Scientist: How does a small helical binder cover a greasy patch while accommodating the polar groups in and around it? That is the problem posed by this site on a transcriptional regulator from Actinomadura.

The target is: MNLDPVIHTPARLQIVSLLATATEAEFAFVRDSLDMSDSVVSKHAGALEKAGYIEIRKGYVGKRPRTWFKLTKEGRRAFDEYVTNLQQIVGRPLTDTARTDR

The starting minibinder is: MSAEEFEEKLMREAAKEYRRELKKIREEAEKLKKIMDPEIVELLALYAFVEAIYRIMKKLKEKLANQ

Colleague: Binder helix 1 lies along target F29 and D32 through D35, while helix 2 crosses target L13, L18 and L86. Every structure and effect here comes from computed comparisons, not measurement.

Scientist: Take the binder substitutions E21->D/L22->I. E21 has no steady contact, and L22 rests on target L34. Does this step mature affinity?

Colleague: No, predicted affinity stays flat, so we keep the starting sequence. I22 still meets target L34, suggesting that either branched hydrocarbon serves.

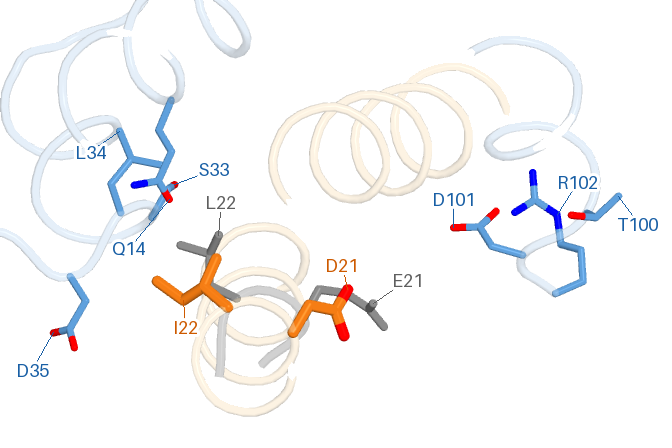
E21->D/L22->I near target Q14 and L34, with old side chains gray, new ones orange and target residues blue. Only one of the repeated predictions is pictured each time, with dashes for its possible hydrogen bonds; the discussion ignores those that don't recur across predictions.

Scientist: How would you classify E28->S/M57->L? E28 makes no lasting contact, and M57 touches target T21.

Colleague: Detrimental in the prediction, with no reliable placement of the binder. Methionine's flexible reach may matter, but the substitutions can't be separated.

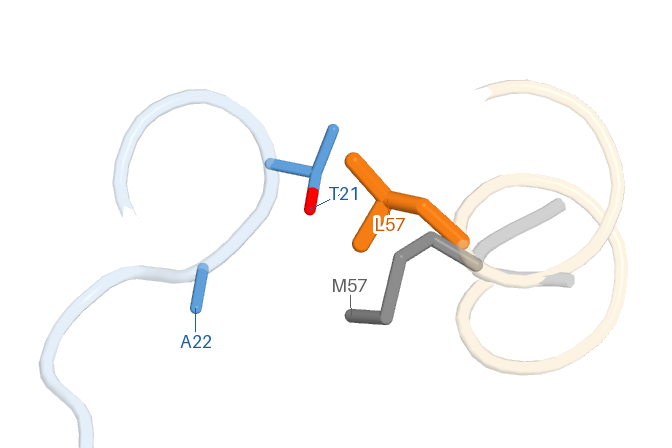
M57->L laid onto the earlier pose, beside target T21 and A22.

Scientist: Should Y18->D/L46->F be avoided? Y18 lies against target S33 and L34, and L46 against target P10 and L13.

Colleague: Yes, predicted binding drops, and the binder's position becomes uncertain. A charge beside leucine could be costly, as could a bulky ring in a snug spot.

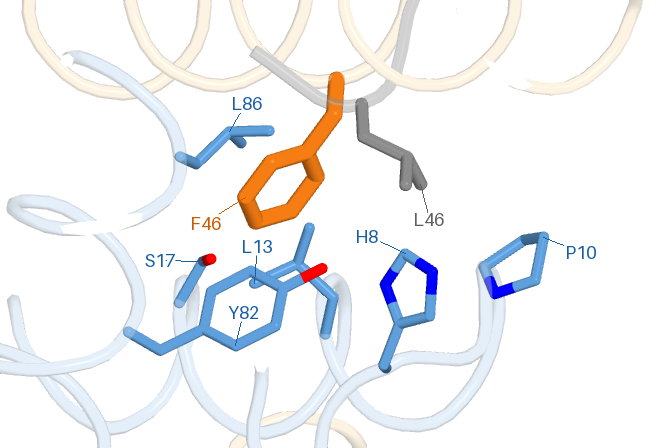
L46->F laid onto the earlier pose, near target P10 and L13.

Scientist: Would F49->Q/K59->E compromise the hold? F49 leans on target Q14, while K59 has no regular partner.

Colleague: Unlikely; the modelled hold stays about the same, and the pair isn't kept. Q49 still touches target Q14, so the ring seems dispensable.

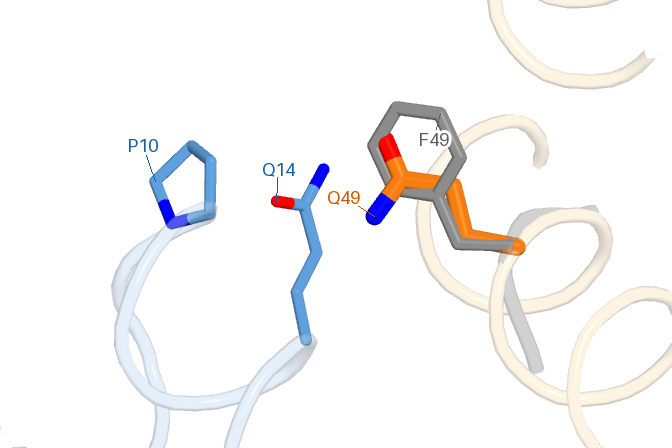
F49->Q beside target P10 and Q14.

Scientist: Is Y47->L/F49->Q a move backward? Besides F49's contact, Y47 covers target L86, Q87, P93 and L94, and hydrogen-bonds to Q87.

Colleague: No, a predicted advance, and it becomes the working design. L47 meets target L86, Q87 and R92, while Q49 only grazes Q14. Binder L43 gains target V90, and binder Y18 hydrogen-bonds to target Q14. Since F49->Q looked neutral in another pairing, leucine probably drives this, perhaps by fitting more compactly.

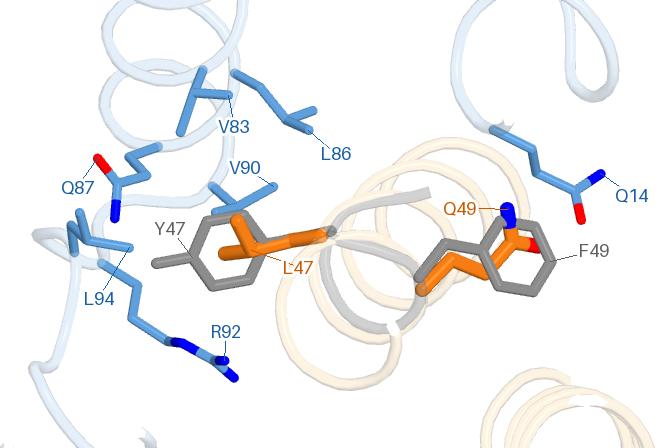
Y47->L/F49->Q with target Q14, L86, Q87 and R92.

Scientist: Would ordering M11->K/E51->P give me a better binder? M11 sits on target F29, and E51 forms a salt bridge with target R92.

Colleague: No, a worse one is expected. K11 still reaches target F29, but the salt bridge disappears, and proline probably disturbs helix 2.

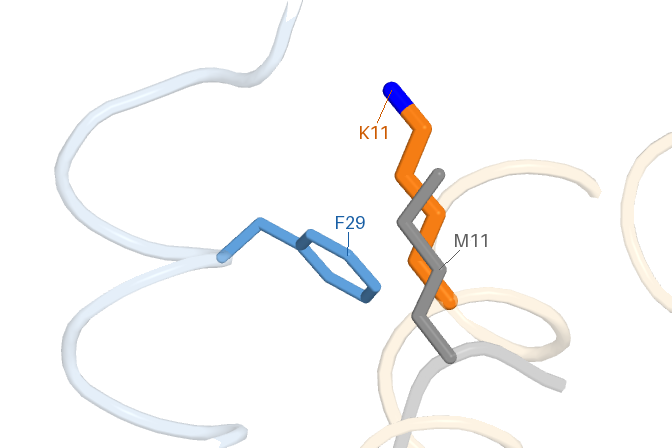
M11->K beside target F29.

Scientist: Does L47->V/Y54->E mature affinity? L47 touches target L86, Q87 and R92; Y54 touches target T21, A98 and R99.

Colleague: No, it erodes predicted affinity. V47 contacts target L86 and V90, but binder L43 loses V90, and E54 hardly reaches target T21. Less nonpolar coverage is a plausible cause.

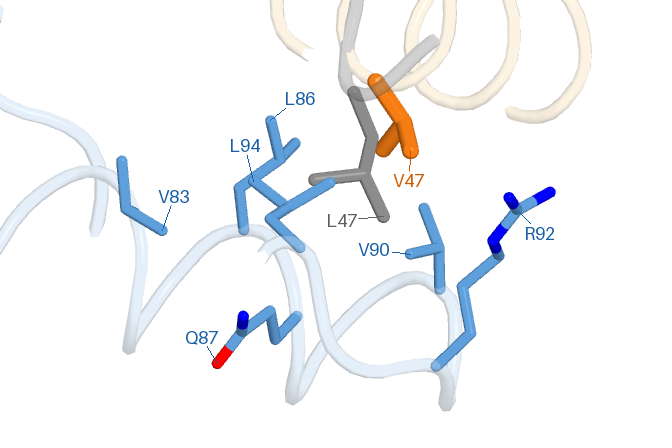
L47->V near target L86, Q87 and V90.

Scientist: From those same residues and contacts, is L47->Y/Y54->P enhancing, neutral or detrimental?

Colleague: Detrimental, as modelled. The binder shifts, Y47 meets target L86, Q87 and V90, and P54 just brushes target T21. Proline lacks the backbone NH a helix needs, so we can't blame tyrosine alone.

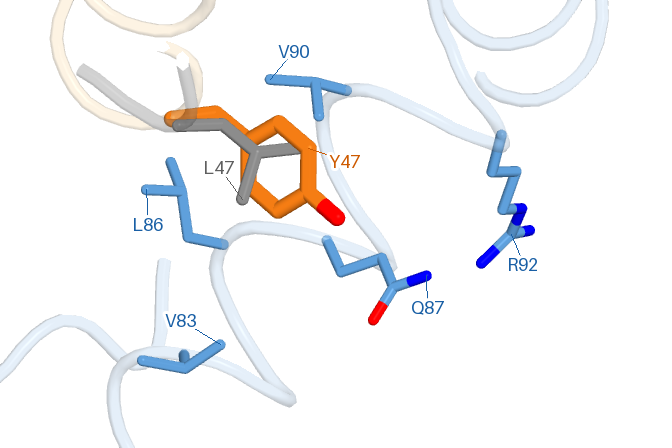
L47->Y near target L86, Q87 and V90.

Scientist: Should I avoid A15->R/Y54->L? A15 touches target S33, and Y54 still lies by target T21, A98 and R99.

Colleague: Not necessarily; it's predicted neutral, leaving the working design unchanged. R15 spans target F29, D32 and S33. Binder L54 and V50 reach target F79, but binder M57 loses target L18, so gains and losses may cancel.

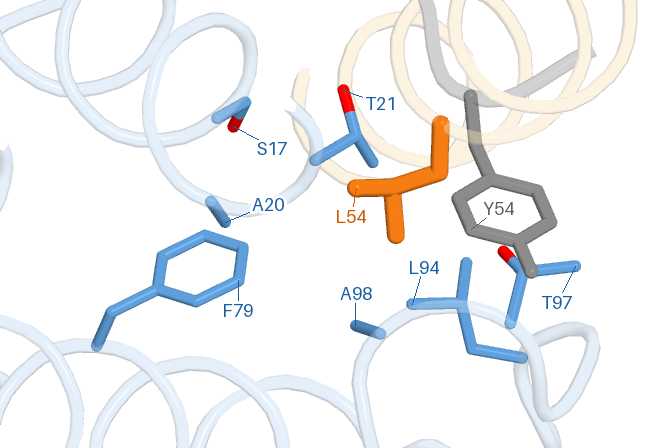
Y54->L near target T21, F79 and A98.

Scientist: Would I53->L/L60->N weaken the hold? I53 contacts target Q14, S17 and L18, and L60 skims target F29.

Colleague: Yes, the prediction suggests so. L53 keeps target S17 and L18 but loses Q14, as does binder Y18's hydrogen bond. N60 has no steady contact. Isoleucine's branching may fit better here.

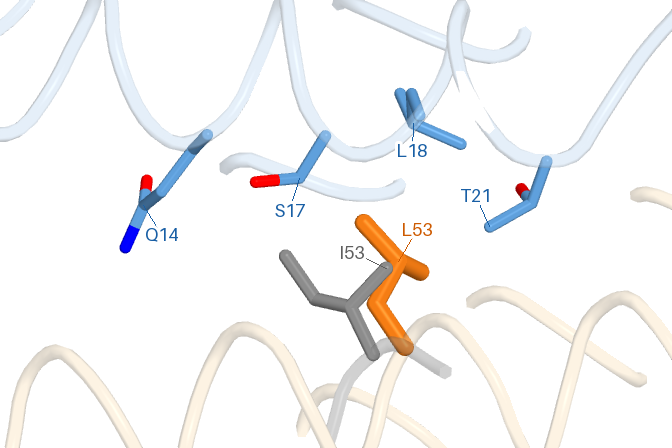
I53->L with target Q14, S17 and L18.

Scientist: Is E51->R/R55->Y a setback? E51 pairs with target R92, and R55 has no stable contact.

Colleague: Yes, computed binding worsens. R51 scarcely touches target Q87, and Y55 finds no partner. Reversing the charge removes the salt bridge and may repel target R92.

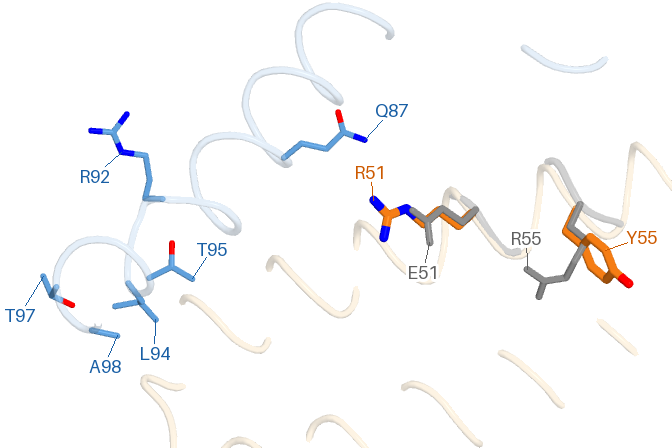
E51->R/R55->Y near target Q87 and R92.

Scientist: Would L43->G/L60->H be a better binder to order? L43 nestles against target L86 and V90, while L60 grazes target F29.

Colleague: No, it's predicted to be far worse, with no dependable pose. Glycine removes a hydrophobic side chain and loosens helices, making it the likelier culprit, though histidine could contribute.

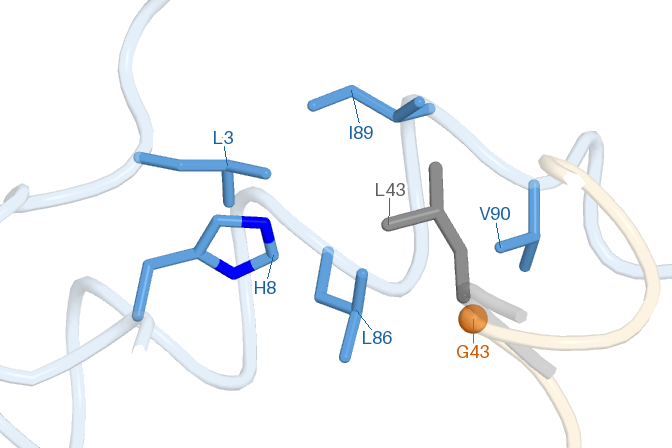
L43->G near target L86, I89 and V90.

Scientist: Does A15->V/E51->A count as affinity maturation? A15 meets target S33, and E51 has its bridge to target R92.

Colleague: No, modelled affinity falls. V15 touches target D32 and S33, and binder R19 gains a salt bridge to target D35, but A51 contacts nothing steadily. Every tested replacement of E51 accompanies a decline, suggesting its charge matters.

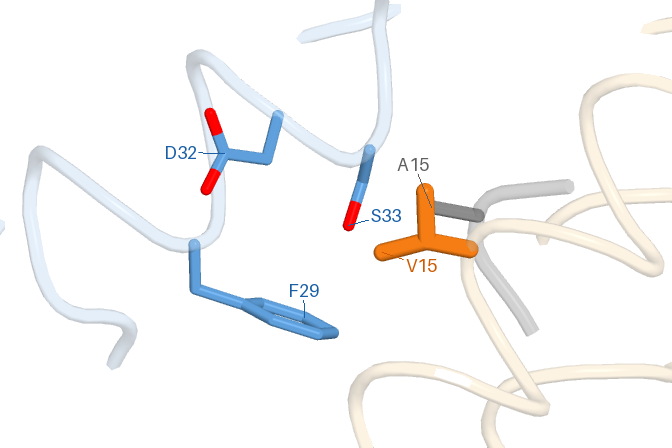
A15->V beside target F29, D32 and S33.

Scientist: How does R19->Y/L47->M classify? R19 hydrogen-bonds to target D32's backbone and touches D35; L47 contacts target L86, Q87 and R92.

Colleague: As detrimental to predicted affinity. Y19 hydrogen-bonds to target D35, and M47 spreads over target L86, Q87, V90 and L94. However, the binder shifts, and its L43 loses target V90. The new contacts may come at the expense of overall fit.

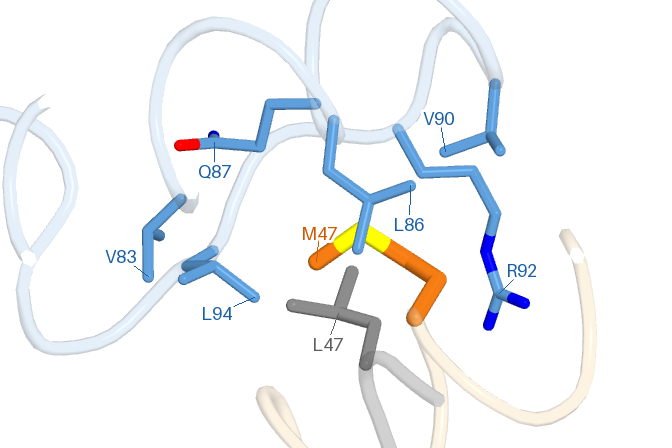
L47->M near target L86, V90 and L94.

Scientist: Is Y54->M/I56->V one to avoid? Y54 touches target T21, A98 and R99, and I56 has no consistent contact.

Colleague: No, it boosts predicted binding, and both carry into the working design. Binder M54 and V50 now meet target F79, while V56 stays uninvolved. Methionine may adapt well to that ring, but L54 reached it too without a net gain, so this contact isn't the whole explanation.

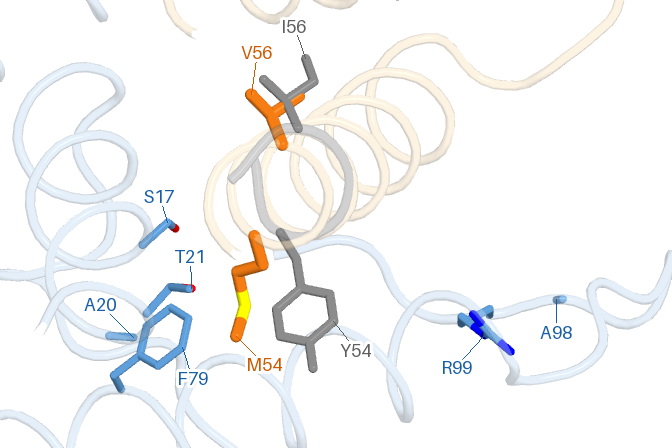
Y54->M/I56->V near target T21 and F79.

Scientist: Would E4->A/Y18->I compromise the hold? E4 has no steady partner; Y18 hydrogen-bonds to target Q14 and rests on L34.

Colleague: Unlikely; the modelled hold tightens greatly, making this the working design. I18 touches target S33, and A4 makes no lasting contact. Binder A14 and A15 gain target F29, and A15 also gains D32. A smaller residue at 18 may let helix 1 settle closer, though neither substitution is isolated.

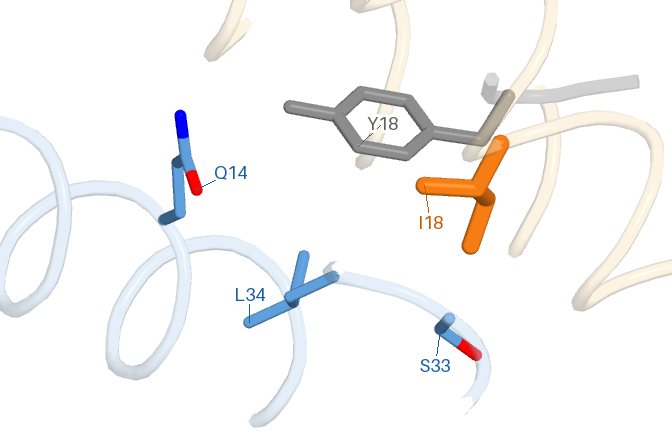
Y18->I with target Q14, S33 and L34.

Scientist: Is L47->D/V50->L a move backward? L47 now touches target L86 and Q87, and V50 touches target L13 and F79.

Colleague: Yes, expected binding worsens, despite new hydrogen bonds elsewhere. D47 puts a charge against target L86 and V90, which is probably costly. L50 keeps target L13 but loses F79, and binder L43 loses target V90.

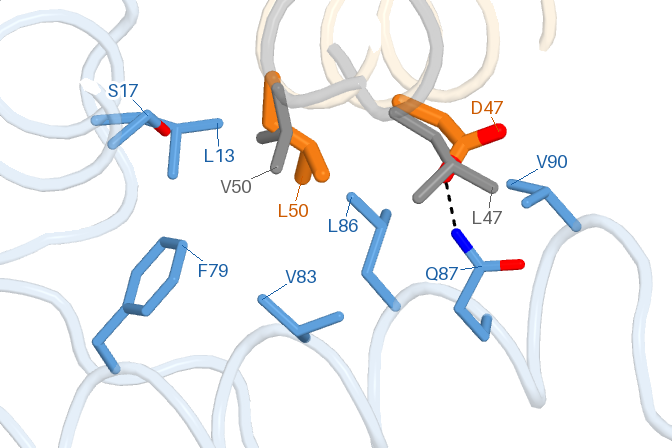
L47->D/V50->L near target L13, F79, L86 and V90.

Scientist: Which design comes out best overall?

Colleague: The one carrying E4->A/Y18->I/Y47->L/F49->Q/Y54->M/I56->V. It is predicted to bind far better than the start, with a confidently modelled interface.

Its sequence is: MSAAEFEEKLMREAAKEIRRELKKIREEAEKLKKIMDPEIVELLALLAQVEAIMRVMKKLKEKLANQ

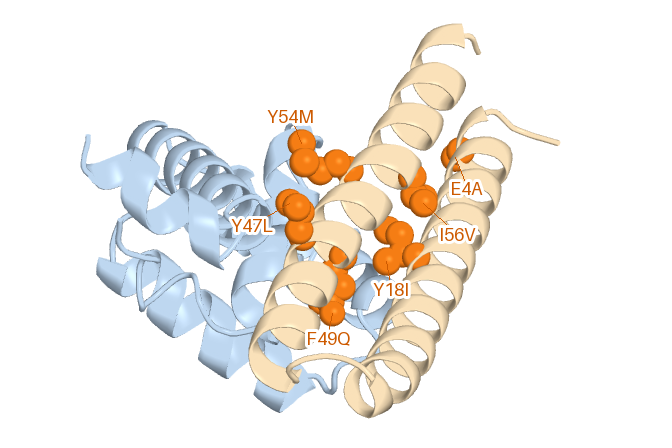
The final complex, with the target pale blue, the binder pale orange and side chains changed from the start as orange spheres.

Scientist: So what does this target want from a binder?

Colleague: The predictions favor aliphatic side chains along helix 2. Binder L43, L44 and L47 cover target L86 and V90, and binder L46 and V50 cover target L13. Binder V50 and M54 meet target F79, while binder I53 and M57 cover target L18. On helix 1, they favor M11, small A14 and A15, and compact I18 along target F29 and S33.

Polar groups complete the modelled fit: binder R19 bonds to target D32's backbone, and binder Q49 to target Q14. Binder E51 seems worth keeping, although its bridge to target R92 doesn't persist in the final model.

With the caution that all substitutions came in pairs, the predictions argue against proline or glycine in helix 2, acidic residues at binder positions 18, 47 and 54, and adding bulk simply to make more contacts.